# A nanobody against a Mu-like prophage FluMu N-terminal domain-containing protein

The target, from Stappiaceae: MTTASKTKATATKSAPAQSEADQPKMALRITAKPSGGFRRCGVHHPAEQVDHPEGRFSAAQIRTLKSEANLVVHEL

The starting nanobody, numbered sequentially along its chain: DVQLQESGGGLVQAGGSLRLSCAASGSVNDLQEIGWWRQAPGKEREFVARIYFGIHRTLADSVKGRFTISIDSAENTLALQMNRLKPEDTAVYYCFARYIRQYWGQGTQVTVSS

Co-folded model of the target and the binder:
């Protein structure tokens, strides 16, 4: 073996790299505690970390999400 | 997991219009992003248009003013309206979504004849 060709593409099976220069600013990071996720403020939140952009949730919704015991919420 | 199925492709003369649709198995309102990429023969896949969390639309410069991207929440579908089509728009168009992981449809062929 004389090359690093054994390292395979780490991209998804058919997805090329995207241009990320025009992504919106992310404001809120949410992870549901239950393994099946938790629905709150109109969104099903998975048990994995998801970043949400500014404007996704109102100020009132953000307060609700941060006080929800079934979610881990971080402002970004 | 999210399943994506494109439709609406076909053959159209230059200057014509086509509307692509992408049906999603999960609620489009739960998605982080949803959009379209395309790949012409012998070229790398290129970005066409996307919507982040249903609120922020971005289109590639090459299609601005000609293409429109939208979500129909009632039908749970993504649409790409393509107007004033050019031969260089000929490509396989892929629906793309992100919900934790990335998901792609199988693609729909768009052919624009001169």
């Amino acid at each position: 073996m004389t090359t690093a060709s054994k390292t395979k593409a780490t991209a998804t099976k058919s997805a090329p790299a995207q241009s990320e220069a025009d992504q919106p600013k992310m404001a809120l990071r949410i992870t549901a505690k239950p393994s099946g996720g938790f629905r709150r403020c109109g969104v099903h939140h998975p048990a994995e970390q998801v970043d949400h952009p500014e404007g996704r949730f109102s100020a009132a919704q953000i307060r609700t999400l941060k006080s929800e015991a079934n979610l881990v919420v971080h402002e970004l | 997991d999210v399943q994506l199925q494109e439709s609406g492709g076909g053959l159209v003369q230059a200057g014509g219009s086509l509307r692509l649709s992408c049906a999603a198995s999960g609620s489009v309102n739960d998605l982080q992003e949803i959009g379209w990429w395309r790949q012409a023969p012998g070229k790398e896949r290129e970005f066409v248009a996307r919507i982040y969390f249903g609120i922020h639309r971005t289109l590639a410069d090459s299609v601005k003013g000609r293409f429109t991207i939208s979500i129909d929440s009632a039908e749970n579908t993504l649409a790409l309206q393509m107007n004033r089509l050019k031969p260089e728009d000929t490509a396989v168009y892929y629906c793309f979504a992100r919900y934790i992981r990335q998901y792609w449809g199988q693609g729909t062929q768009v052919t624009v004849s001169s």

Every structure and binding change here came from a computational model assessing predicted interfaces, not from measurement.

## CDR3

The first variant, Tyr99Gly in CDR3, was predicted to bind more weakly than the starting design. The model could not place either nanobody reliably on the target, so no contact explained the loss. The starting sequence remained the working design.

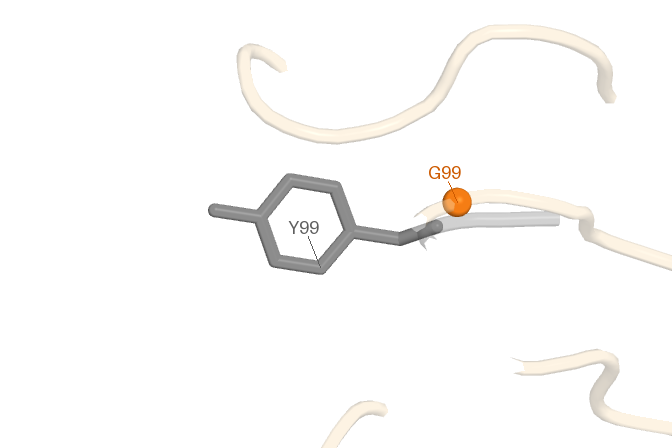
Tyr99Gly, with the old binder laid onto the new pose, the old side chain gray and the new residue orange; target residues, blue in these close-ups, are too distant to be drawn. Here and below, any dashes link polar atoms that lie close in one sampled model; only those that persist from model to model count as bonds in the text.

Gln102Glu, further along CDR3, was predicted to be neutral and was not kept. The glutamine had no dependable placement, and the glutamate only grazed the target's Ser14, which offered its negative charge no positive partner.

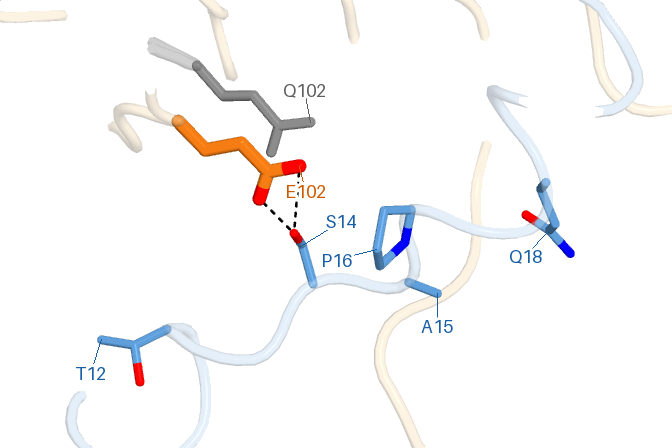
Gln102Glu with target Thr12, Ser14, Ala15, Pro16 and Gln18.

Ile100Leu was predicted to improve binding and became the working design. The previously uncertain pose settled, with the leucine against the target's loop residues Pro46 and Glu48. Leucine is as large and hydrophobic as isoleucine but branches further from the backbone, so shape probably made the difference.

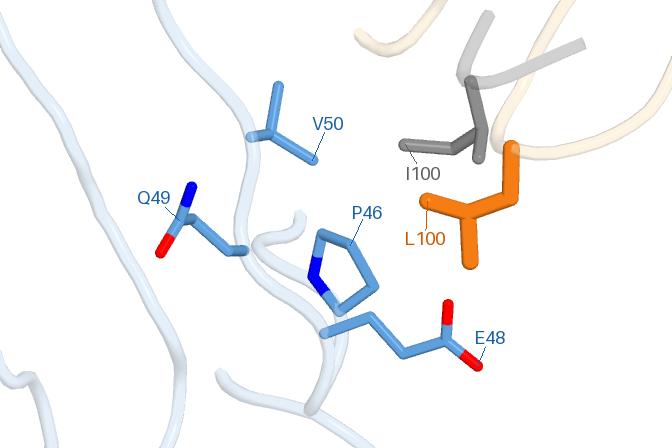
Ile100Leu with target Pro46, Glu48, Gln49 and Val50.

## CDR1 and its neighbouring loops

Asp30Phe, in CDR1, brought a large predicted loss and was dropped. The aspartate had formed a salt bridge with the target's Arg39, and had rested against target His44 while hydrogen bonding to its backbone. A phenyl ring can supply neither the charge nor that hydrogen bond, which may be why the pose became uncertain.

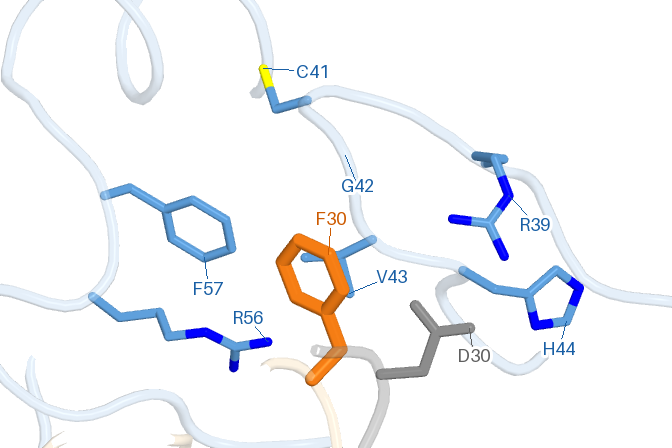
Asp30Phe laid onto the earlier pose, with target residues including Arg39, Val43 and His44.

Tyr52Asn, Phe53Gln and His56Phe, made together in CDR2, were predicted to bind far more weakly and were discarded. Tyr52 had touched the target's Pro24 and hydrogen bonded to its Gln23, and His56 had also met Pro24. Phe53 had covered target Val50, His52, Pro53 and Arg56. No reliable pose remained, and the loss could not be assigned to any one replacement.

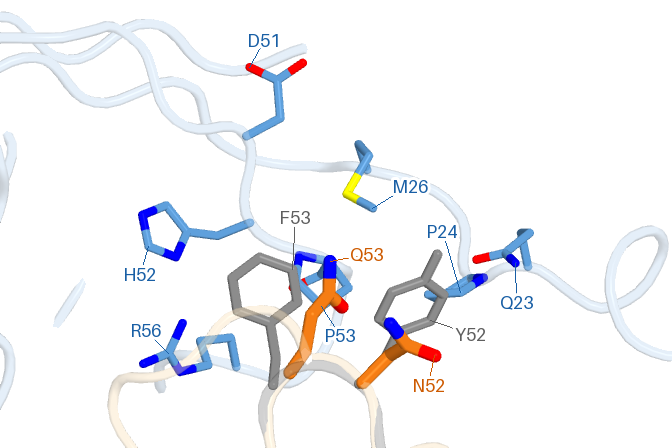
Phe53Gln and Tyr52Asn laid onto the earlier pose, with target residues including Gln23, Pro24, His52 and Pro53.

Back in CDR3, Leu100Phe was predicted to be deleterious, so leucine stayed. Its fit against the target's Pro46 and Glu48 gave way to an uncertain pose. With isoleucine and phenylalanine both faring worse, this spot seemed to need a particular shape as well as a hydrophobic side chain.

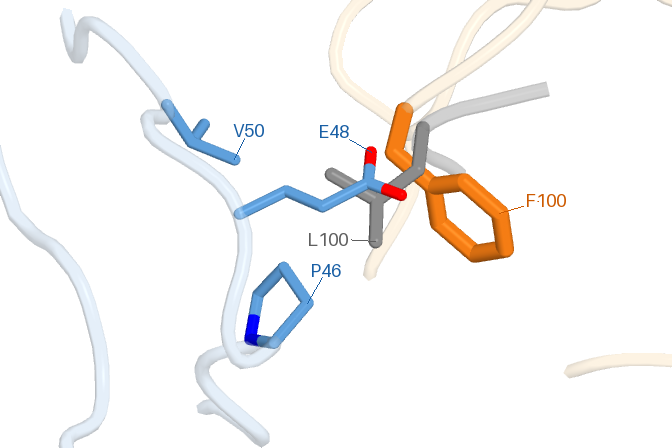
Leu100Phe with target Pro46, Glu48 and Val50.

The combination of Tyr52Ser and His56Arg in CDR2 with Tyr99Asn in CDR3 was predicted to impair binding severely and was set aside. It removed the rings beside the target's Gln23 and Pro24. It also removed Tyr99, which had lain against target Pro46 and hydrogen bonded to both the side chain and backbone of target His44. The shorter asparagine might not span that distance, but any of these replacements could have unsettled the pose.

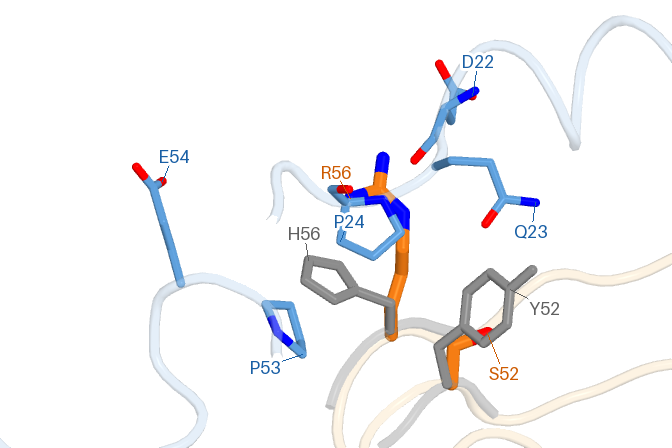
His56Arg and Tyr52Ser laid onto the earlier pose, with target residues including Gln23, Pro24 and Pro53.

Phe53Trp, in CDR2, gave a predicted loss and was not kept. Phenylalanine had fitted against the target's Val50, His52, Pro53 and Arg56, whereas the tryptophan variant could not be placed with confidence. The larger double ring may have been too bulky for that surface.

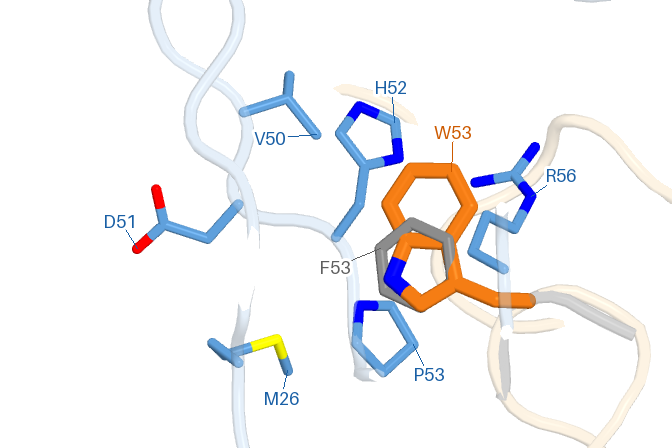
Phe53Trp laid onto the earlier pose, with target residues including Val50, His52, Pro53 and Arg56.

Asp30Trp, in CDR1, was predicted to be very harmful, and the aspartate stayed. The bonds to the target's Arg39 and His44 were again given up, and the pose was again uncertain. This site appeared to prefer a small acid, although lost charge and added bulk could not be told apart.

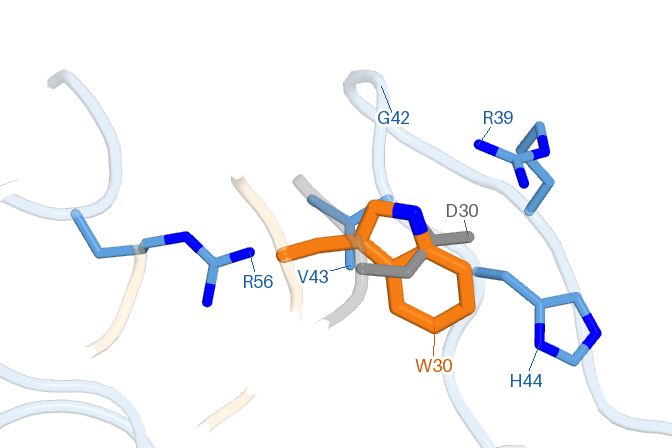
Asp30Trp laid onto the earlier pose, with target residues including Arg39, Val43 and His44.

## CDR2 and its surroundings

Gly54Met was predicted to bind more tightly and became the working design. Glycine had made no lasting contact, but methionine lay against the target's Arg56, whose long carbon stem suits a flexible, nonpolar neighbour. The pose also shifted: the binder's Tyr52 reached target Met26, and its Phe53 traded packing against Arg56 for a backbone hydrogen bond to it. The gain may have come from both the new contact and this rearrangement.

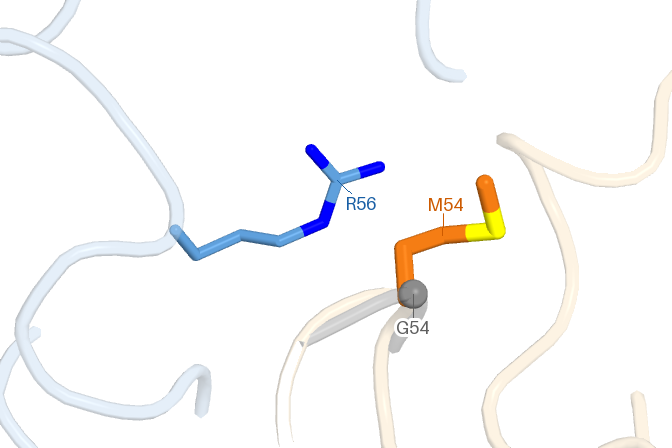
Gly54Met, with the old binder laid onto the new pose, beside target Arg56.

His56Leu and Arg57Thr in CDR2, together with Phe96Gln at the base of CDR3, were predicted to be beneficial, and all were carried forward. Leucine met the target's Pro24 as histidine had, while binder positions 57 and 96 had no steady contact before or after. The pose moved, and framework Trp37 lost touch with target Pro16. These contacts did not explain the gain or single out a replacement.

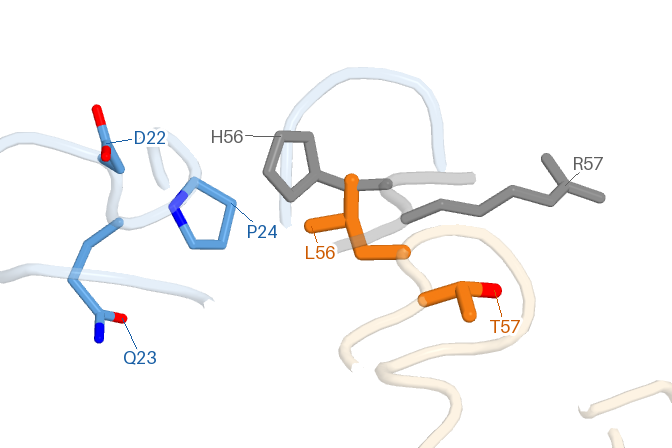
His56Leu and Arg57Thr with target Asp22, Gln23 and Pro24.

Glu33Gln, in CDR1, was predicted to impair binding and was dropped. Neither side chain held a steady contact, but the pose shifted. The binder's Tyr52 gained packing against target Gln23, while its Tyr99 lost the hydrogen bond to the backbone of target His44. The cost of removing the charge was therefore probably indirect.

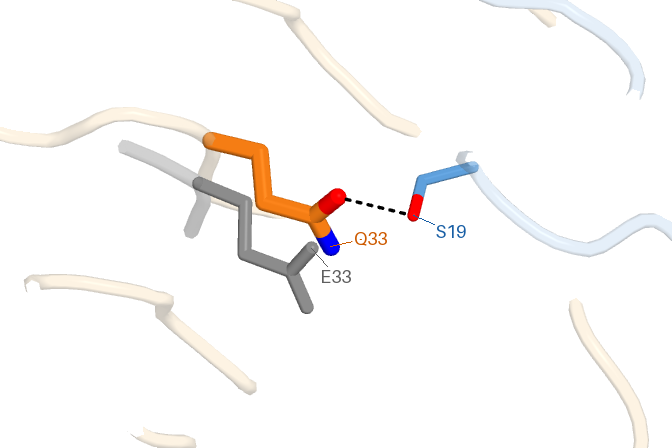
Glu33Gln with target Ser19.

Tyr52Asn, this time alone, produced a predicted gain and joined the working design. Tyrosine had rested on the target's Pro24 and Met26, and asparagine made no lasting contact. As the pose adjusted, however, framework Phe47 met target Pro16 and the binder's Leu56 reached target Pro53. Removing the ring may have let these hydrophobic neighbours seat better. A replacement from a discarded combination had thus been useful by itself, though in a changed background.

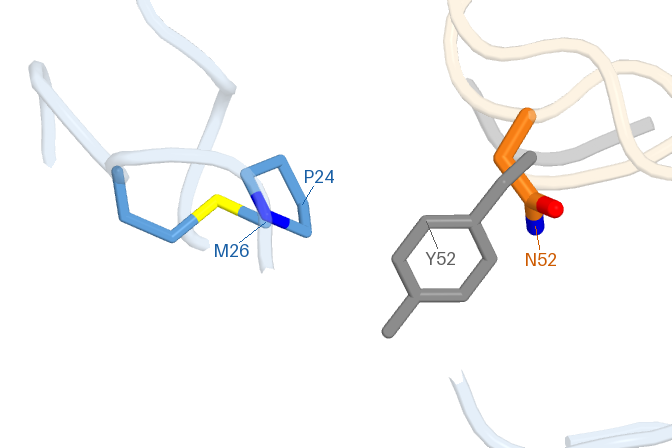
Tyr52Asn with target Pro24 and Met26.

Restoring histidine with Leu56His was predicted to be harmless but no better, so leucine stayed. Both side chains lay against the target's Pro24 and Pro53, and framework Glu44 picked up a contact with target Lys13. Either residue seemed able to cover the prolines, which cast doubt on Leu56 as the source of the earlier combined gain.

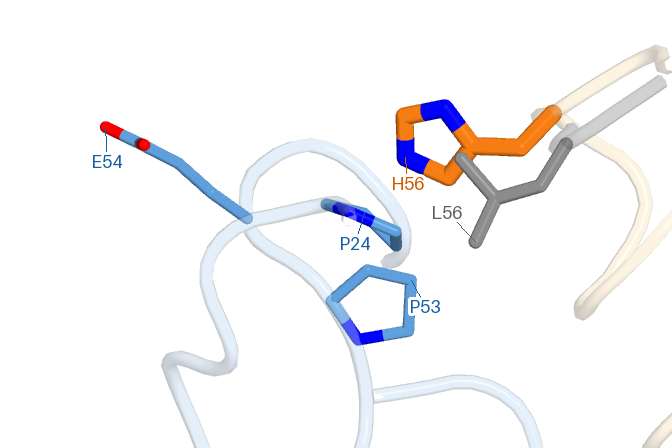
Leu56His with target Pro24, Pro53 and Glu54.

Phe53Trp, retried in this working design, was predicted to bind much more weakly and was again discarded. Tryptophan kept the target's Pro53 and reached its Met26, but gave up Val50, His52 and the backbone hydrogen bond to Arg56. The binder's Gln32 also lost target Val50, and its Ile55 lost target Pro53 and Arg56. The larger ring apparently disturbed its neighbours as well.

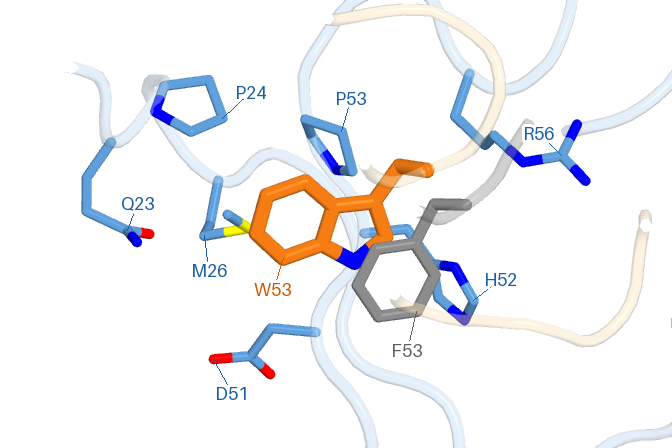
Phe53Trp with target residues including Met26, His52, Pro53 and Arg56.

Arg50Lys, Ile55Trp and Leu56Tyr, all in CDR2, together gave a large predicted loss and were not kept. Arg50 had only brushed the target's Ala15 and Pro16. Ile55 had fitted against target Pro53, Gly55 and Arg56, and Leu56 against target Pro24 and Pro53. The variant had no dependable pose, perhaps because the adjacent aromatic rings crowded this surface, though no replacement was tested alone.

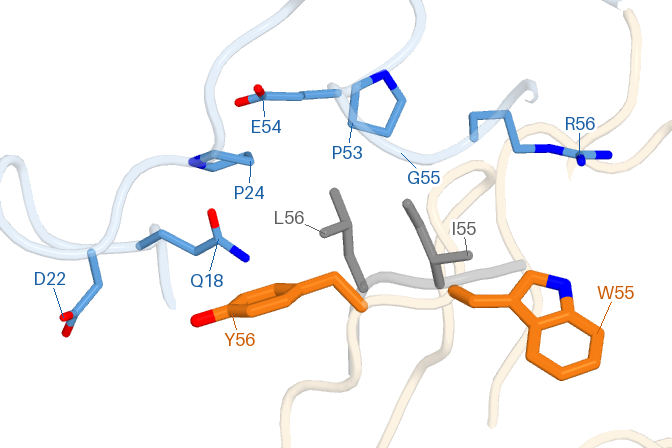
Ile55Trp and Leu56Tyr laid onto the earlier pose, with target residues including Pro24, Pro53, Gly55 and Arg56.

Phe53Tyr was predicted to be strongly deleterious, and phenylalanine stayed. Tyrosine preserved the contact with target Pro53 and the backbone hydrogen bond to target Arg56. Like tryptophan, however, it met the target's Met26 in place of Val50 and His52. Even an added hydroxyl seemed more than the phenylalanine's site could accommodate.

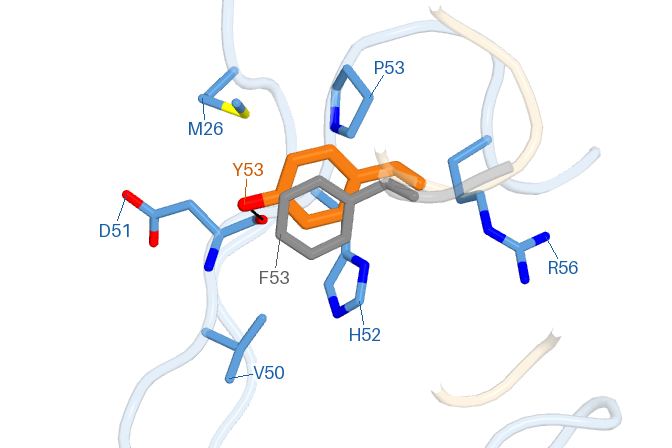
Phe53Tyr with target residues including Met26, Val50, His52 and Pro53.

## The base of CDR3

Arg98Leu was predicted to be harmful and was dropped. The pose shifted, but neither residue touched the target consistently, so contacts did not account for the loss. The arginine may have helped shape the loop carrying Tyr99 and Leu100.

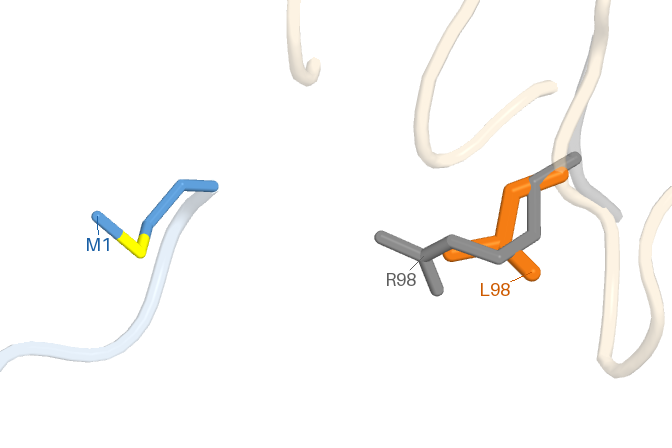
Arg98Leu with target Met1.

Gln96Glu left predicted binding about the same, and glutamine was retained. Although the pose moved, neither the amide nor the acid made a steady contact, consistent with a position that tolerated either.

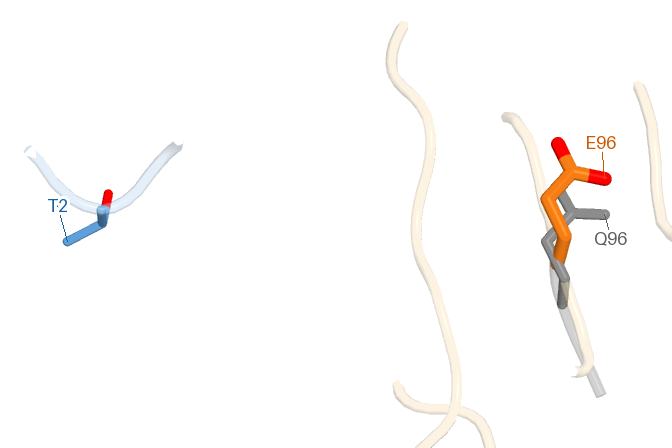
Gln96Glu with target Thr2.

## The assembled interface

The best design carried Tyr52Asn, Gly54Met, His56Leu, Arg57Thr, Phe96Gln and Ile100Leu. It had a confidently modelled interface and was predicted to bind far more tightly than the start.

Its sequence: DVQLQESGGGLVQAGGSLRLSCAASGSVNDLQEIGWWRQAPGKEREFVARINFMILTTLADSVKGRFTISIDSAENTLALQMNRLKPEDTAVYYCQARYLRQYWGQGTQVTVSS

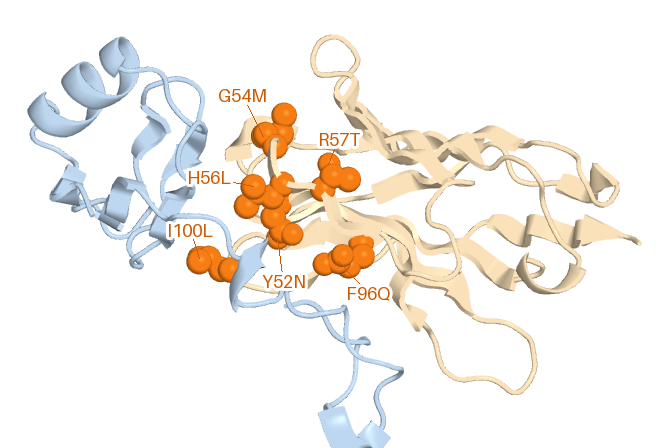
The whole final complex, with the target pale blue, the binder pale orange and side chains that differ from the start as orange spheres.

## What this target wants

Around the target's Arg39 and His44, the predictions favored polar anchors: aspartate at binder position 30 for the salt bridge and hydrogen bond, and tyrosine at 99 to hydrogen bond with His44. Beside them, leucine at 100 suited target Pro46 and Glu48.

Along the target's stretch from Val50 to Arg56, they favored closely fitted hydrophobic side chains in CDR2: phenylalanine at 53, methionine at 54 and the original isoleucine at 55. Leucine or histidine at 56 covered target Pro24 and Pro53, and asparagine did better than tyrosine at 52 despite making no steady contact. The framework's Trp37, Arg45, Glu46 and Phe47 met the target between Thr12 and Pro16, with Glu46 forming a salt bridge to Lys13, but these positions were never varied.

The predictions argued against bulky aromatics at binder position 30, isoleucine or phenylalanine at 100, and tyrosine or tryptophan at 53. They also favored keeping the binder's Glu33 and Arg98, whose replacement weakened modelled binding even though neither held the target directly.